# Designing a minibinder for MntR

The target is the transcriptional regulator MntR from Bacillota.

Target sequence: MTINESVENYLETILILSQKSPIVRSIDIATELNFKKSSVSVAMKNLREKEYITMTNEGYIHLTEAGQKIANMVYEKHTFLSGWLENLGVNDKTAAEDACRIEHVISNESFEAIKKYVNKNTRNINL

Starting binder: SITPEDYREDAREERRLARELRRLNRLLDRLPEGSPEAEAAGAELTETFYKERYLKRYLRKHA

All structures and binding effects here are model predictions, and experiments might show otherwise.

## Candidate 1

Problem: Binder F49 nestles among target I3, N9, L33 and F35, Y58 lies against target D92 and K93, and H62 hydrogen-bonds to that D92. What does F49Y + Y58F + H62N do?

Solution: Predicted affinity falls sharply, and no reliable pose emerges. A hydroxyl may suit F49's mostly hydrophobic surroundings poorly, but the mutations are not separated.

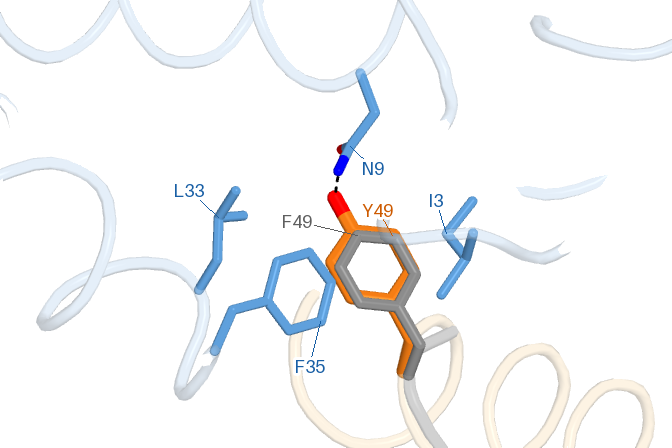
F49Y beside target I3, N9, L33 and F35, with the old side chain gray, the new one orange and target residues blue. The close-ups each come from a single predicted structure, whose polar contacts are dashed; some don't hold up in repeat predictions, and the text doesn't count them.

## Candidate 2

Problem: Binder Y50 touches target I3, C100 and H104. Binder R53 and R57 both form salt bridges with target E12. How does Y50F + R53L + R57P fare?

Solution: It is a far poorer predicted binder, with uncertain placement. Lost charge pairs and a helix-disrupting proline are plausible causes.

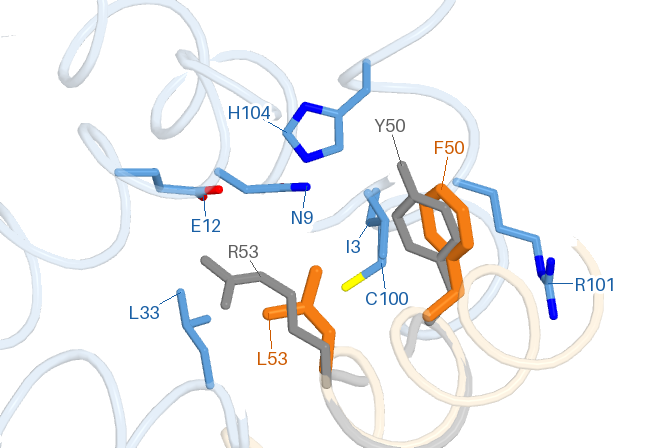
Y50F and R53L, overlaid on the earlier pose, near target I3, E12, C100 and H104.

## Candidate 3

Problem: Binder Y58 rests against target D92 and K93. What happens with Y58M?

Solution: It underperforms in silico. Methionine finds no lasting contact, and the salt bridge from binder D10 to target K93 is among the other losses. A flat ring probably fits here better.

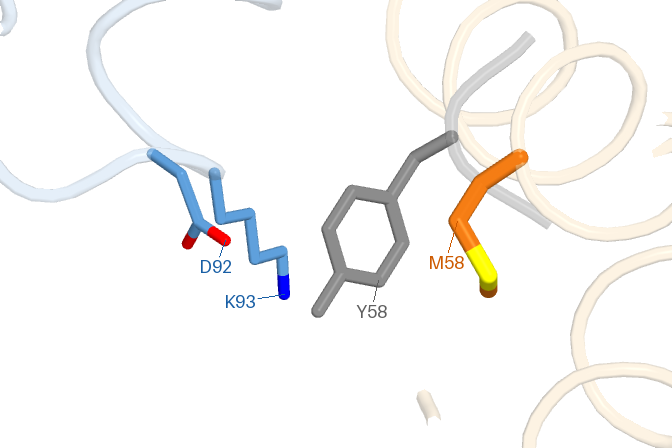
Y58M beside target D92 and K93.

## Candidate 4

Problem: Binder K61, late in the second helix, pairs with target E86. What follows from K61P?

Solution: Predicted affinity drops steeply, leaving no dependable pose. Proline removes the charge and may also distort the helix.

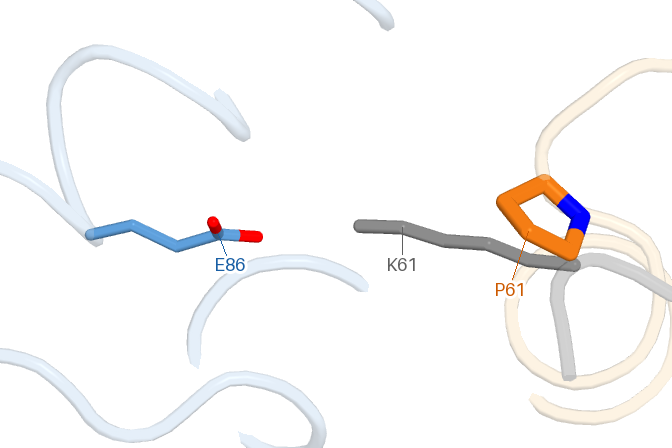
K61P beside target E86.

## Candidate 5

Problem: Binder F49 and Y50 both touch target I3, while binder K56 pairs with target E32. How does F49K + Y50W + K56N compare?

Solution: It underperforms heavily in silico and cannot be placed reliably. Likely contributors include a charge in a hydrophobic patch, a bulkier ring and a lost salt bridge.

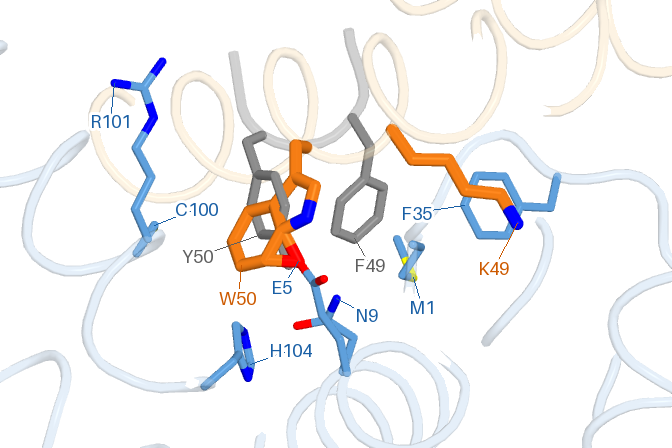
Y50W and F49K near target N9, F35, C100 and H104.

## Candidate 6

Problem: Binder E47 pairs with target R101, binder F49 meets target L33 and F35, and binder Y54 covers target A96, E97 and C100. What about E47D + F49L + Y54I?

Solution: This is a much poorer predicted binder, without a clear pose. Losing the F49 ring may matter, though nothing isolates it.

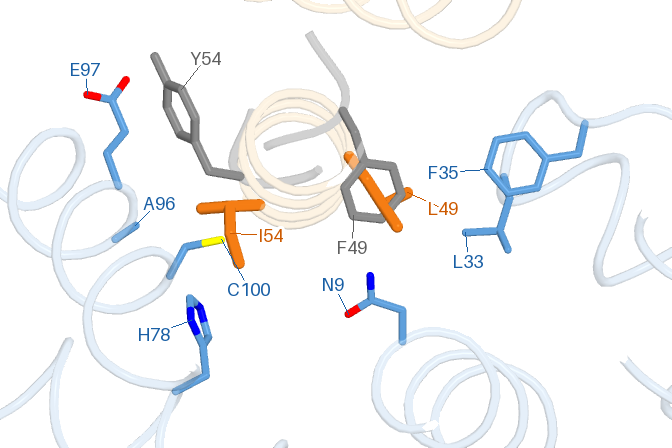
F49L and Y54I near target L33, F35, A96, E97 and C100.

## Candidate 7

Problem: Binder L21 and E52 contact target N34, beside the patch holding binder F49. What does L21I + F49M + E52S change?

Solution: Predicted affinity falls a long way, and the pose becomes uncertain. The missing ring or the loss of E52's hydrogen bond could be responsible.

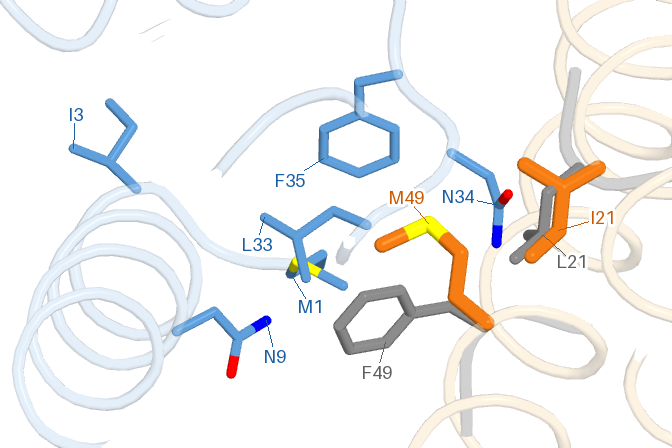
F49M and L21I near target I3, L33, N34 and F35.

## Candidate 8

Problem: Binder D10 and K61 pair with target K93 and E86, respectively, and binder N25 hydrogen-bonds to the backbone of target N34. How does D10E + N25D + K61E perform?

Solution: It greatly underperforms in silico, with no trustworthy pose. Charge reversal facing target E86 is one plausible cause.

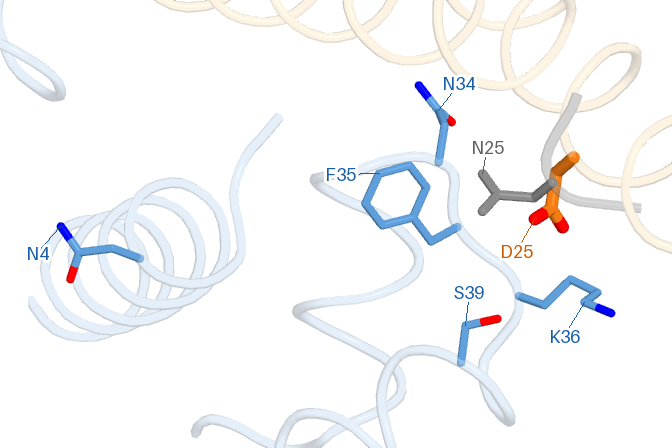
N25D near target N34, F35 and K36.

## Candidate 9

Problem: Binder H62 hydrogen-bonds to target D92. What is the effect of H62Y?

Solution: Predicted affinity is about unchanged. Tyrosine makes the same bond, suggesting that either donor serves. The starting design remains the running best.

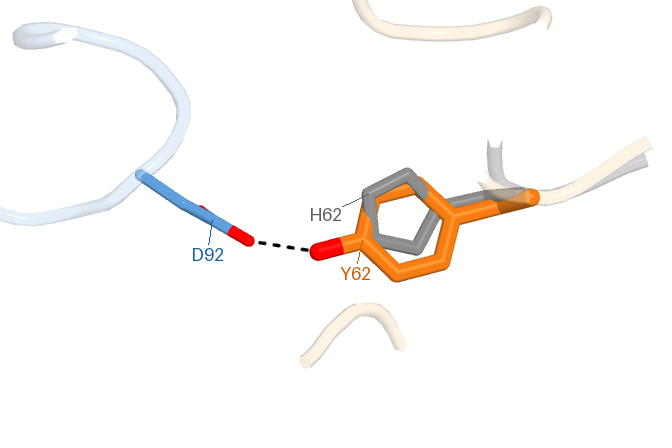
H62Y beside target D92.

## Candidate 10

Problem: Binder G42 has no stable contact, R57 pairs with target E12 and E103, and binder Y58 touches target D92 and K93. What comes of G42E + R57F + Y58F?

Solution: It is a better predicted binder and becomes the running best. E42 reaches target T2, F57 meets target I16, and F58 keeps tyrosine's contacts. Added packing may outweigh the lost salt bridges, though no single mutation can be credited.

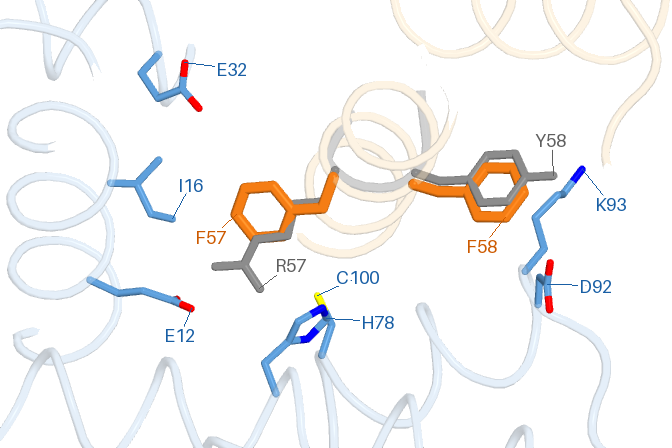
R57F and Y58F near target E12, I16, D92 and K93.

## Candidate 11

Problem: Binder F58 now lies against target D92 and K93. What does F58E do?

Solution: Predicted affinity falls. Glutamate holds no contact, and binder D10 loses its salt bridge to target K93. As with methionine, removing the ring seems costly.

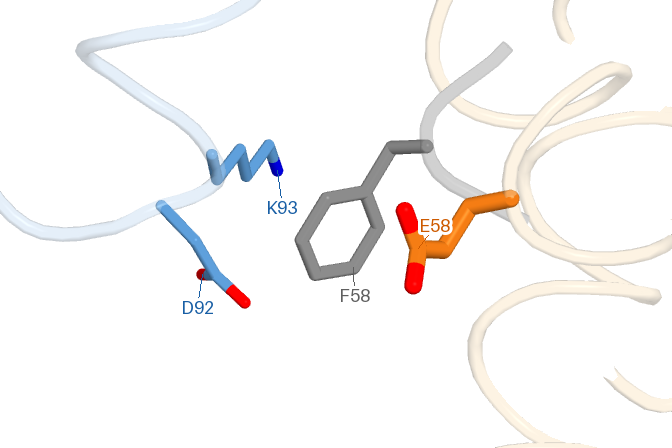
F58E beside target D92 and K93.

## Candidate 12

Problem: Binder Y54 sits against target A96, E97 and C100. How does Y54G fare?

Solution: It outperforms the running best in silico and is carried forward. Glycine makes little contact, but binder K51, R53 and L55 now pack against target E97, C100 and K93, respectively. Removing the bulky ring probably lets these neighbors settle closer.

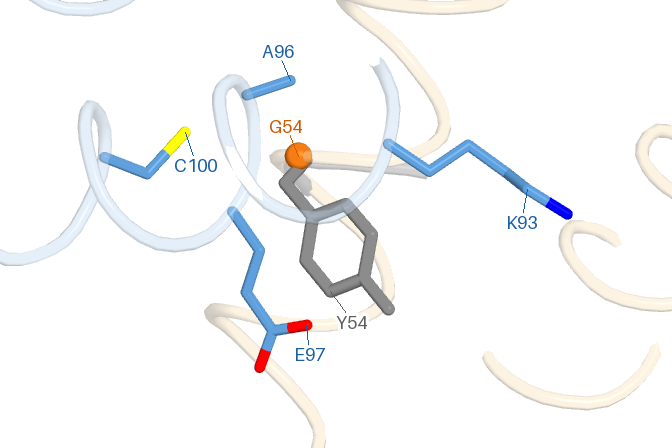
Y54G near target K93, A96, E97 and C100.

## Candidate 13

Problem: Binder D10 and R60 pair with target K93 and E32, respectively, while binder T46 grazes target I3. What follows from D10M + T46V + R60Q?

Solution: Predicted affinity falls sharply. All three new side chains make only faint contact. Losing both salt bridges probably outweighs any relief of repulsion between binder R60 and target K20.

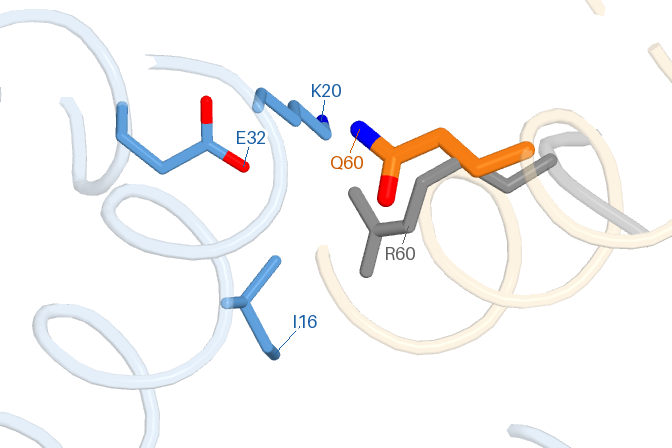
R60Q near target I16, K20 and E32.

## Candidate 14

Problem: Binder L45 and Y50 pack against target I3, and binder G54 skims target A96, E97 and C100. What about L45Y + Y50E + G54W?

Solution: It is a far poorer predicted binder, lacking a reliable pose. Tryptophan may crowd the space glycine opened, while glutamate removes an aromatic contact.

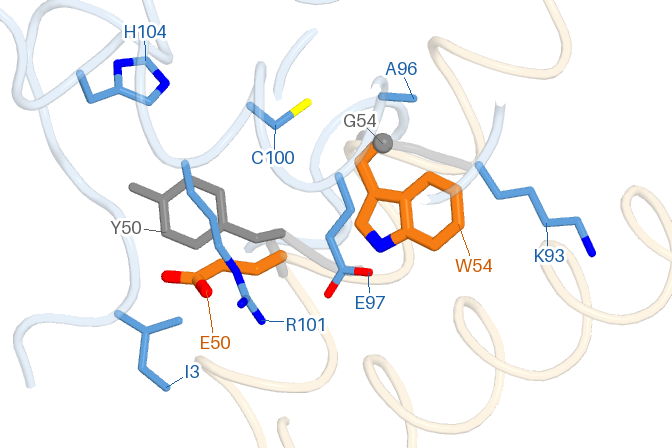
Y50E and G54W near target I3, A96, E97, C100 and H104.

## Candidate 15

Problem: Binder D6 has no steady partner, L21 touches target N34, and binder E47 pairs with target R101. How does D6E + L21I + E47D compare?

Solution: Predicted affinity rises, making this the running best. E6 still lacks a partner, but I21 also reaches target F35. D47 keeps the salt bridge and adds a backbone hydrogen bond with target R101, despite nearing target E97. Binder Y50 gains a hydrogen bond to target N9. Together, these may tighten the fit.

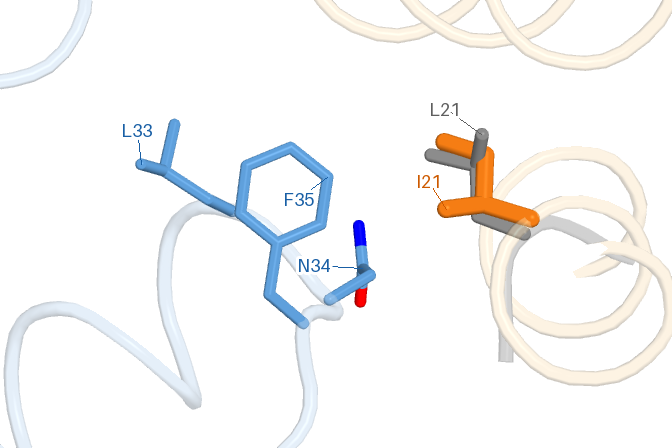
L21I near target L33, N34 and F35.

## Candidate 16

Problem: Binder K51 and R53 pair with target E97 and E12, respectively, and binder E52 hydrogen-bonds to target N34. What does K51H + E52I + R53Q do?

Solution: It underperforms by a wide margin in silico. H51 still touches target E97, but both salt bridges and the hydrogen bond disappear, which likely explains the drop.

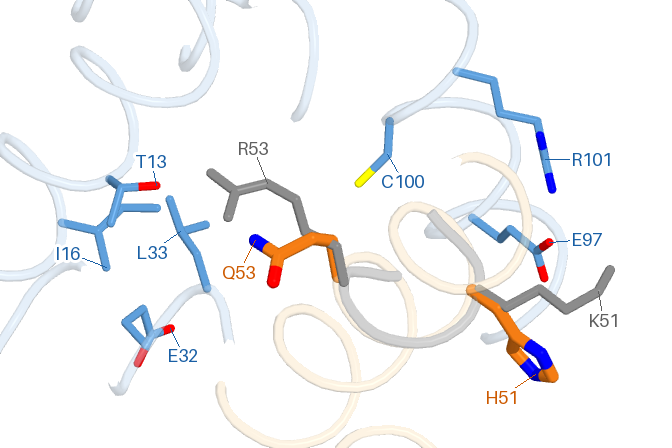
R53Q and K51H near target T13, E32, E97 and C100.

## Candidate 17

Problem: Binder Y50 contacts target I3, N9, C100, R101 and H104. What happens with Y50E alone?

Solution: The result is a poorer predicted binder. Glutamate touches only target R101, apparently unable to replace the ring's broad packing and the hydroxyl's bond.

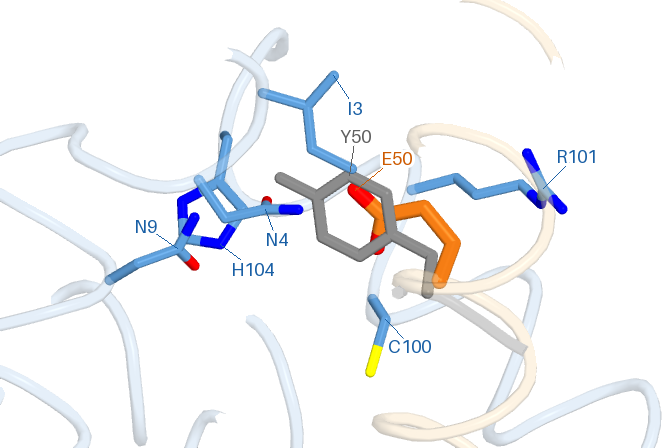
Y50E near target I3, N9, C100, R101 and H104.

## Candidate 18

Problem: Binder D47 pairs with target R101. How does the reversion D47E perform?

Solution: It roughly ties in silico, and the running best keeps D47. The salt bridge survives without the backbone hydrogen bond, suggesting that this bond contributes little.

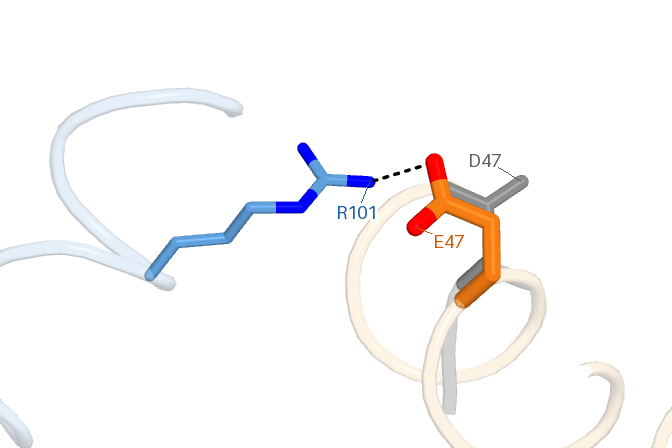
D47E beside target R101.

## Candidate 19

Problem: Binder R22 hydrogen-bonds to target N34, binder F57 touches target I16, H78 and C100, and binder R60 pairs with target E32. What comes of R22N + F57L + R60N?

Solution: Predicted affinity falls steeply. Leucine retains only target H78, and both asparagines hardly reach the target. The shorter side chains probably cannot span these gaps.

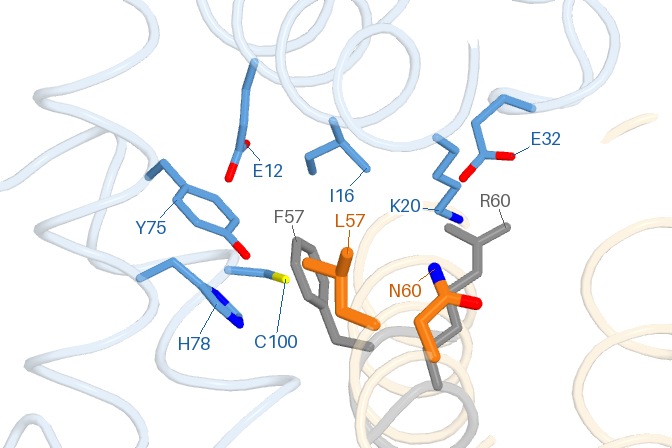
F57L and R60N near target I16, K20, E32, H78 and C100.

## What MntR wants from a binder

The overall best is candidate 15, a far better predicted binder than the start, with a confidently modelled interface. It carries D6E + L21I + G42E + E47D + Y54G + R57F + Y58F.

Final binder: SITPEEYREDAREERRLAREIRRLNRLLDRLPEGSPEAEAAEAELTDTFYKERGLKFFLRKHA

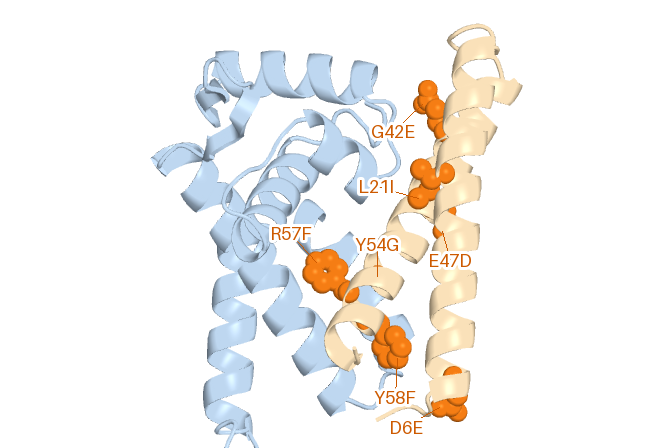
The final complex, with the target pale blue, the binder pale orange and side chains that differ from the start as orange spheres.

The predictions favor an aromatic face on the binder's second helix: F49 against target I3, L33 and F35; Y50 against target I3, C100 and H104; F57 against target I16 and H78; and F58 against target D92 and K93. Single mutations support the rings at 50 and 58, whereas 49 and 57 change only in combinations. At binder position 54, glycine is preferred to tyrosine.

Around this face, the favored designs keep complementary charges, with binder D10, D47 or E47, K51 and R53 meeting target K93, R101, E97 and E12, respectively. Binder K56 and R60 share target E32, and binder K61 meets target E86. Binder I21, R22 and E52 hold the target loop at N34.

The predictions argue against proline in the second helix, replacing the four rings with nonaromatic side chains, and giving up several salt bridges without gaining packing in return.